# Reshaping a minibinder for an Idiomarina xiamenensis acetyltransferase

The target is an acetyltransferase from Idiomarina xiamenensis.

Target sequence: MVTTPRDWQIDVVGEPQQSDLEQLRRGLRQYNDEQAGSWPRQELACFVRAEDGRVLGGVYGRITFAWLHVEWLWVGAELRGQGIASDLLKRLEQHAKEHLQASNGYLETASFQALGFYKKQGYQVFGQLDDMPPGHSCYFLKKAL

Starting minibinder: MKARGIYASIALSIDANGNPSVSMTIAGKKKFAKLSPEERRDVMKRWEDGFMKDVAKNFGLTEEQLKELQRKLREQMNKVLKEYEEADKQ

Predicted starting complex, target first:
Amino acid sequence: MVTTPRDWQIDVVGEPQQSDLEQLRRGLRQYNDEQAGSWPRQELACFVRAEDGRVLGGVYGRITFAWLHVEWLWVGAELRGQGIASDLLKRLEQHAKEHLQASNGYLETASFQALGFYKKQGYQVFGQLDDMPPGHSCYFLKKAL
Amino acid sequence: MKARGIYASIALSIDANGNPSVSMTIAGKKKFAKLSPEERRDVMKRWEDGFMKDVAKNFGLTEEQLKELQRKLREQMNKVLKEYEEADKQ
């Protein structure tokens, strides 16, 4: 018995077109909206700038399905040792909770970054990937806000 | 540890309706107060320009959202500058 050939093909693309990627994002968004309701993008950030305009540090996060994802937190050498990283994180968390309806937060950090810092801020490890990057681990942490 | 210079902390949020908000605070207020009025305005301009450039490049805001954000930031900056200019008279 001979089966009918498919009308379509499956290929792996190394350099996808941005318009194709947007179609994928749109399809997923439609499905997610159907399943879980509309969760529009919410973002927040704080930038710390020197007198000359240089960025000395900052924090960035997004709200995804009522969770704060802390994506970036960095404080340059000029500001370290002054509690500024802790202050930035606390400000981000408080704003997300009070104004953007987030009840929980999560983040990831490498073994060579600031795991101890996040633990002191009340985050608890709930997952780990080894060799990410090779020779190190990536920790996933969460906190009730 | 003591603050070693003058810097601004400028915060942005985008709520569920897409409405932007902004706030600014200054560290090193005594050093900022020692600047001339012209120097204070120059520093504020550099802060505004850097912040608006980064936001426009990275946050996907509409032109209307960017204009509203800049307007709000300028209002806060102008209020702060006035306070320092009045303090200079004392």

All structures and binding effects described here come from computation, and none has been measured.

## 1. A8F

The binder's A8, in its first strand, makes a backbone hydrogen bond with target R49. With phenylalanine here, computed binding falls sharply, and no reliable complex emerges. The ring may be too bulky for the strands to pair. The starting design remains the template, the best design so far.

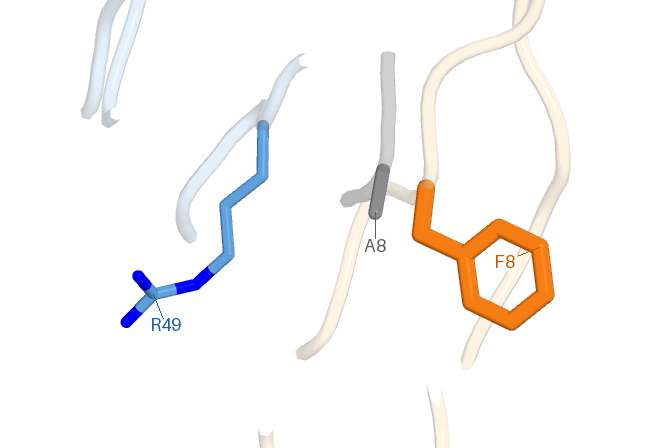
A8F beside target R49, with the old side chain in gray, the new one in orange and the target in blue. The close-ups each come from a single predicted structure, whose polar contacts are dashed; some don't hold up in repeat predictions, and the text doesn't count them.

## 2. F51L

F51, in the binder's second helix, rests against target F47. Leucine is predicted to be advantageous, and this variant becomes the template. L51 keeps the contact, while binder L12 now packs against target A45 and F47. The smaller hydrophobic side chain may let the neighboring strand settle closer.

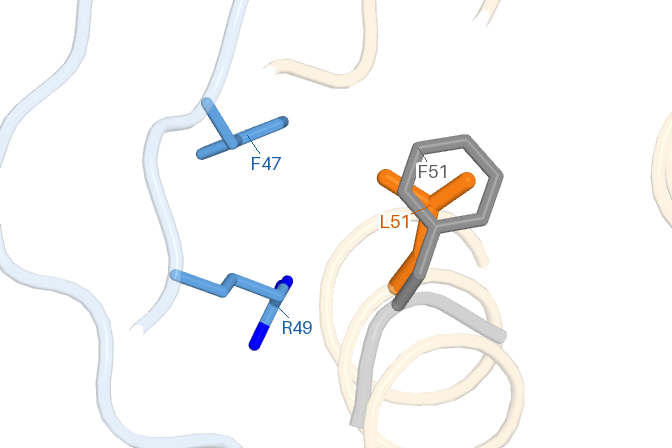
F51L with target F47 and R49.

## 3. S9I/L35M

The binder's strand residue S9 hydrogen-bonds to target R91, and its loop residue L35 grazes target E51. The pair is predicted to be tolerated, without gain, so the template stands. I9 packs against R91, M35 against E51, and binder A16 reaches target P40. New packing may offset the lost hydrogen bond.

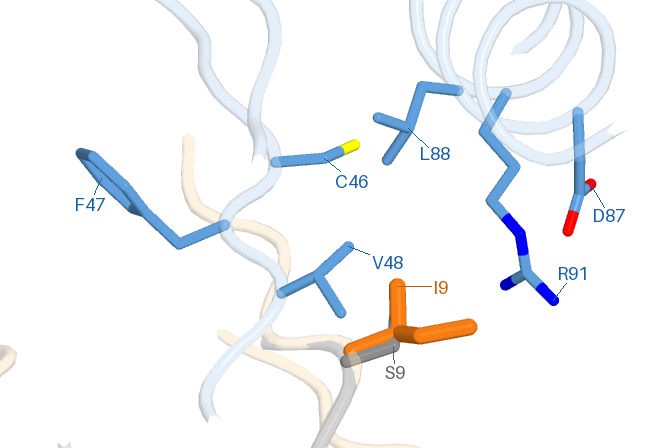
S9I among target C46, F47, V48, D87, L88 and R91.

## 4. W47I

From the second helix, binder W47 lies against target R49 and hydrogen-bonds to the backbone of target A50. Computed binding drops steeply with isoleucine, which is not kept. I47 touches target E51 instead, losing both original interactions. Isoleucine has neither a broad ring to lay against arginine nor a side-chain hydrogen-bond donor, which probably explains the cost.

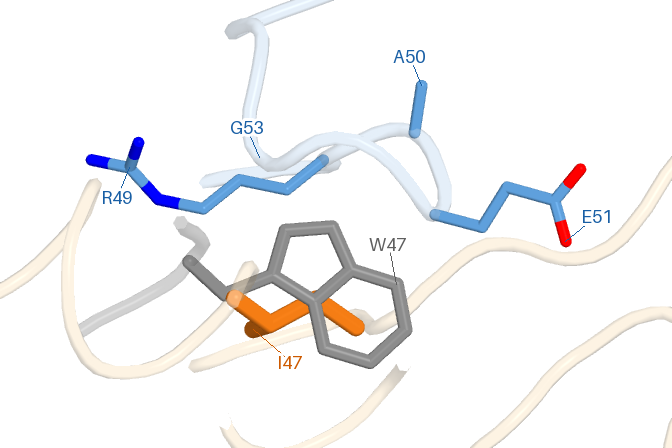
W47I with target R49, A50, E51 and G53.

## 5. L51M

Binder L51 packs against target F47. Methionine leaves computed binding about level, and leucine stays. M51 touches both F47 and R49 on the target, but binder L12 loses its packing on A45 and F47, and binder A16 its packing on Q42. These changes may cancel out.

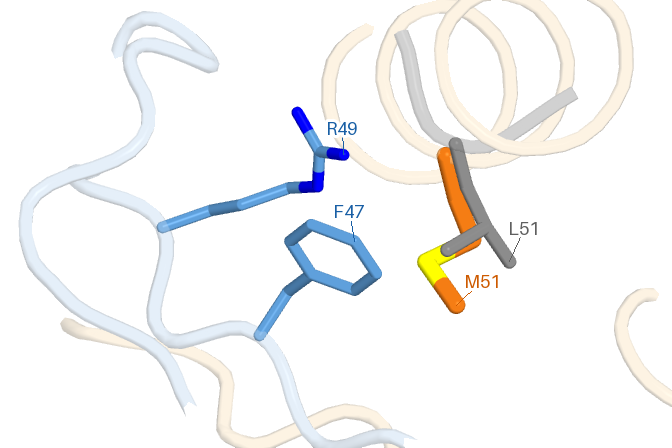
L51M with target F47 and R49.

## 6. W47Q

This variant returns to binder W47, which covers target R49 and bonds to the A50 backbone. Glutamine is predicted to be very damaging and is discarded. Q47 hydrogen-bonds to the backbone of target A50 and E51, but no longer packs on R49, and binder G50 loses its bond to that arginine. Hydrogen bonding alone apparently cannot replace the tryptophan ring.

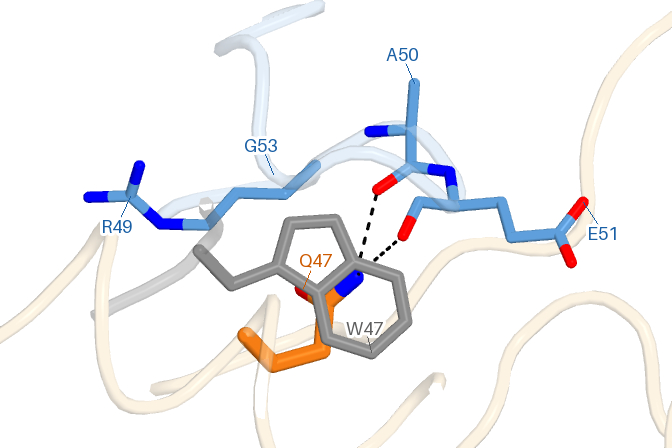
W47Q with target R49, A50, E51 and G53.

## 7. L35M

Binder L35, which only brushes target E51, now changes on its own. Computed binding holds steady, as does the template. M35 packs against E51, but this peripheral contact seems to add little. The result also suggests that S9I was roughly neutral in variant 3.

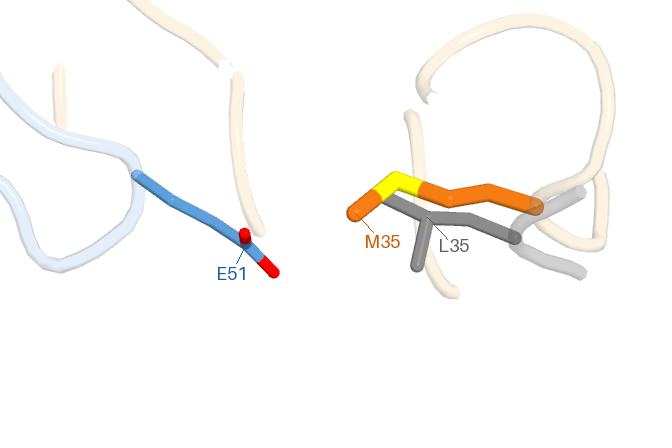
L35M beside target E51.

## 8. A11G/S13N

In the binder's first strand, A11 packs on target C46, while S13 touches target L44 and H95 and hydrogen-bonds to the latter. Computed binding goes down, so neither mutation is retained. N13 preserves those contacts and adds target L100, but G11 only skims A45 and C46. Glycine removes packing and tends to destabilize strands, making it a plausible, though unconfirmed, cause.

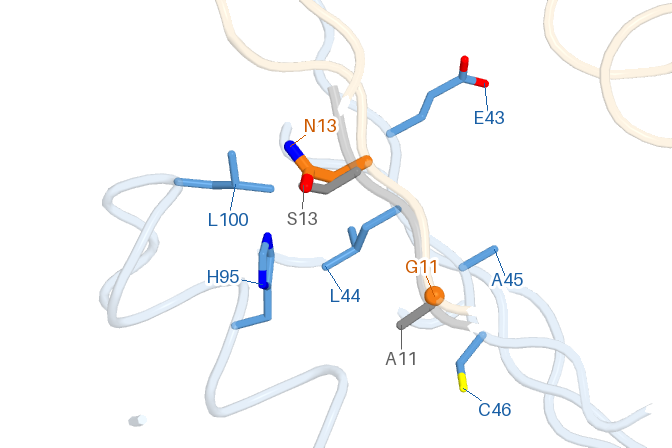
A11G/S13N with target E43, L44, A45, C46, H95 and L100.

## 9. M1F/I6N

In the binder's opening loop, M1 touches target I84, and I6 packs against target E51 while bonding to its backbone. This combination is predicted to be highly damaging and is dropped. Both positions keep their contacts, and N6 adds a hydrogen bond to E51, while binder S9 loses its bond to target R91. These small shifts do not readily explain so large a loss.

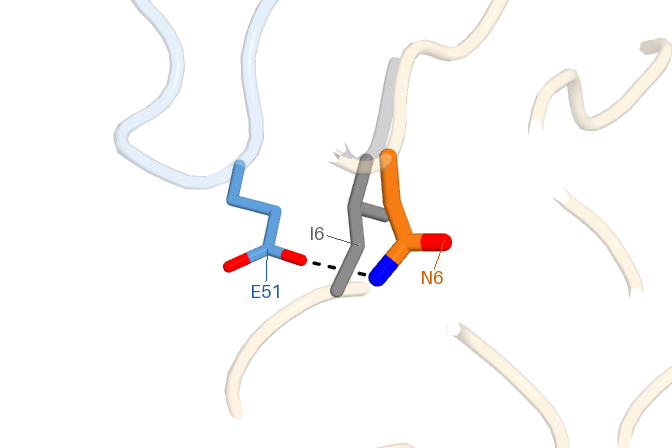
I6N beside target E51.

## 10. A8Q

Binder A8 pairs with target R49 through its backbone. Glutamine sends computed binding far down, and alanine stays. The backbone bond survives, but binder A11 loses its packing on target C46, and L12 its packing on A45. Together with A8F, this suggests that a larger side chain disturbs how the strand sits.

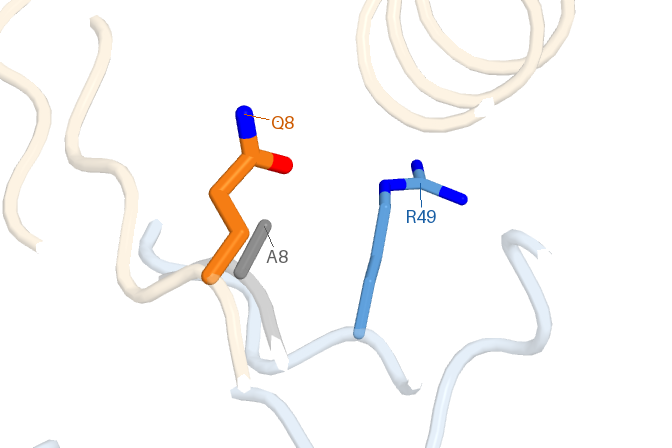
A8Q beside target R49.

## 11. I10A/I14T

The binder's strand residues I10 and I14 make backbone hydrogen bonds with target F47 and E43, respectively. A large loss in computed binding follows, leaving the template unchanged. Both bonds persist, but binder L12 no longer packs on target A45, nor A16 on Q42. The isoleucines may support the binder's own fold, though their roles cannot be separated here.

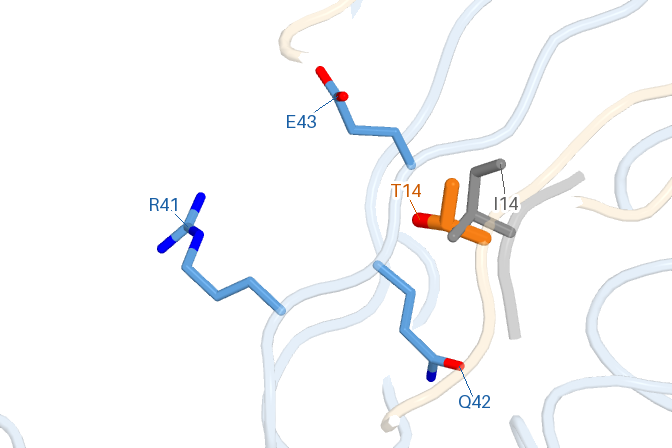
I14T with target R41, Q42 and E43.

## 12. I6R/I10F

Binder I6 lies against target E51 and bonds to its backbone, while I10 pairs with target F47. These mutations are predicted to be severely damaging, and neither is adopted. R6 gains a salt bridge to E51 and F10 packs on target R49, but binder W47 loses its packing on that arginine and A11 its contact with target C46. The new ring may crowd the tryptophan, although R6 could also contribute.

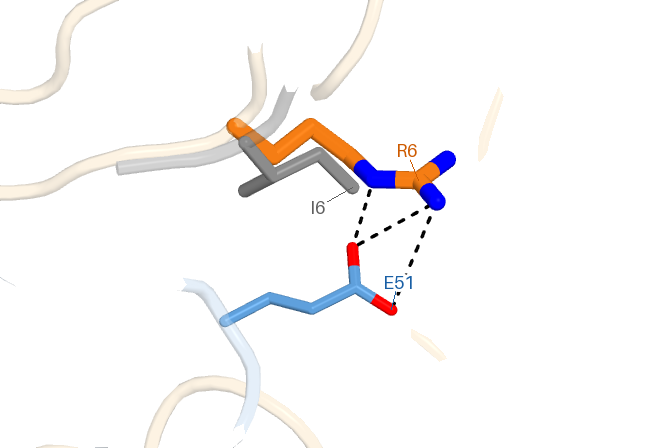
I6R beside target E51.

## 13. S13K/A16V

Binder S13 sits against target L44 and H95, hydrogen-bonding to the histidine, and loop residue A16 packs on and bonds to target Q42. Computed binding plunges, with no trustworthy pose, so the template is unchanged. Either a long, charged lysine or a branched valine might fit poorly at this end of the strand.

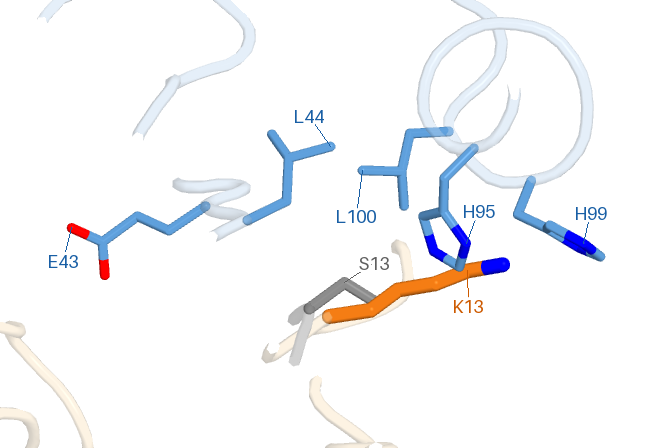
S13K, laid onto the template's pose, with target E43, L44, H95, H99 and L100.

## 14. K2R

Near the binder's N-terminus, the backbone of K2 hydrogen-bonds to target Q82. Arginine is predicted to be tolerated but no better, so lysine remains. R2 hardly meets Q82, and binder A3 supplies a backbone bond instead. The loop seems able to shift at little cost.

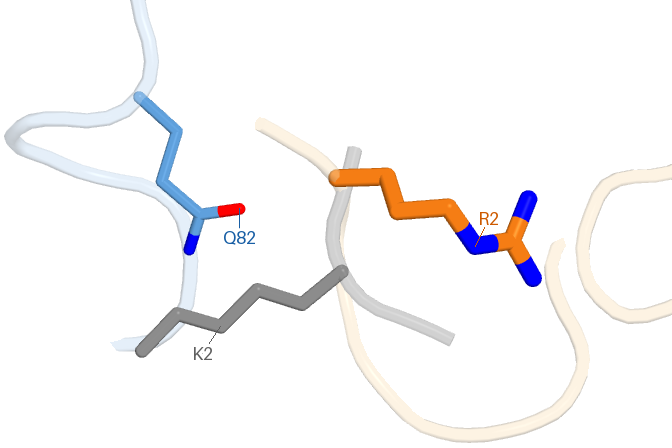
K2R beside target Q82.

## 15. D15H

At the end of the binder's first strand, D15 makes only glancing contact with target R41, Q42 and L100. With histidine, computed binding goes down substantially, and the mutation is set aside. H15 packs on target H99 and L100 and bonds to the H99 backbone, while binder I6 loses packing on target E51, and L12 on A45. The new contacts may pull the strand out of position, or aspartate may help shape the following turn.

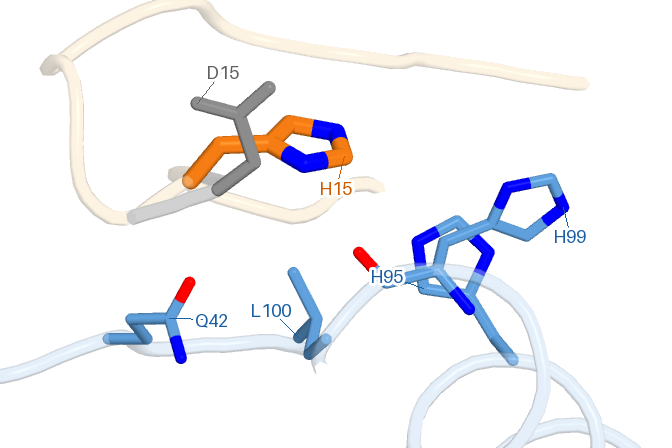
D15H with target Q42, H95, H99 and L100.

## 16. I10L/I14L

Binder I10 and I14 pair through their backbones with target F47 and E43. Putting leucine at both is predicted to be damaging, so the isoleucines stay. L10 keeps its bond and touches target R49, but L14 loses its bond to E43. Isoleucine's branching near the backbone favors strands, which may matter as much as hydrophobicity here.

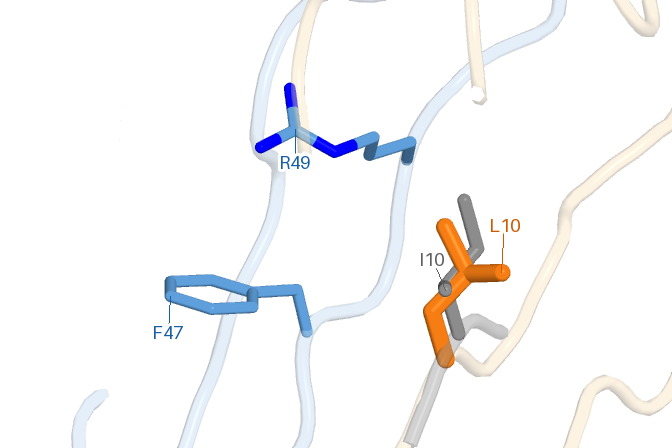
I10L with target F47 and R49.

## 17. A8P

Binder A8, the backbone partner of target R49, now becomes proline. Computed binding collapses, no dependable complex is found, and the template stands. Proline lacks a backbone NH and fits strands poorly, so it probably disrupts the pairing.

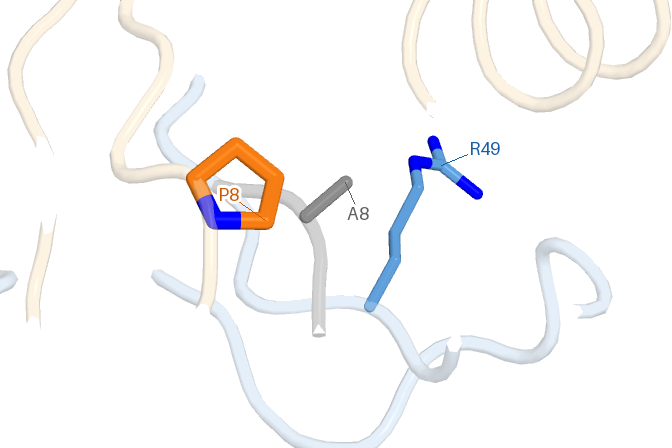
A8P beside target R49.

## 18. Y7R/A11M

In the binder's first strand, Y7 packs against target V48, L56 and L79, and A11 against target C46. Computed binding goes up, and both mutations are carried forward. R7 keeps V48 and L56, presumably through its hydrocarbon stem, but gives up L79. M11 retains C46 and reaches the target's helix at R91 and H95. That added packing is a plausible source of the gain, but neither mutation is tested alone.

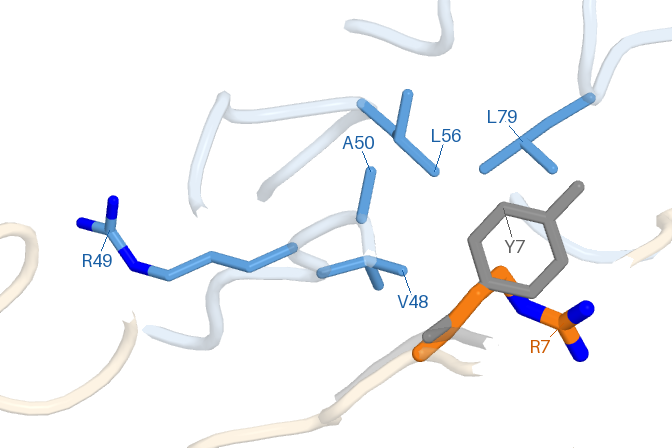
Y7R with target V48, R49, A50, L56 and L79.

## What the target wants

The best design carries Y7R/A11M/F51L. Its computed binding is far above that of the start, and its interface is predicted with confidence.

Final minibinder: MKARGIRASIMLSIDANGNPSVSMTIAGKKKFAKLSPEERRDVMKRWEDGLMKDVAKNFGLTEEQLKELQRKLREQMNKVLKEYEEADKQ

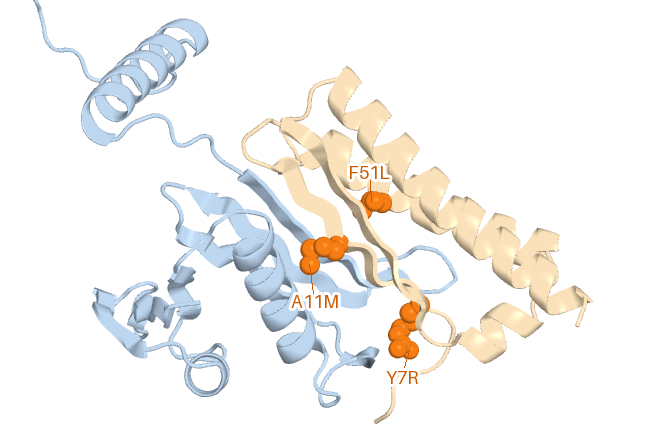
The final complex, with the target in pale blue, the binder in pale orange and the side chains that differ from the start as orange spheres.

The predictions favor a binder strand that pairs with the target's, with binder positions 6, 8, 10, 12 and 14 bonding to the backbone of target E51, R49, F47, A45 and E43. They favor a small alanine at 8 and, judging from paired mutations, isoleucine at 6, 10 and 14. On the strand's other face, R7 covers target V48 and L56, the long, hydrophobic M11 spans C46, R91 and H95, and the small, polar S13 bonds to H95.

In the binder's second helix, the predictions favor tryptophan at 47 against target R49, which also forms a salt bridge with binder D54. Leucine or methionine at 51 suits target F47. Binder positions 2, 9 and 35 appear more forgiving.

The changes to avoid, by these predictions, are bulk or proline at binder position 8, loss of the ring at 47, and histidine at 15. New hydrogen bonds or salt bridges are not expected to pay off if the strand or the packing around target R49 is disturbed.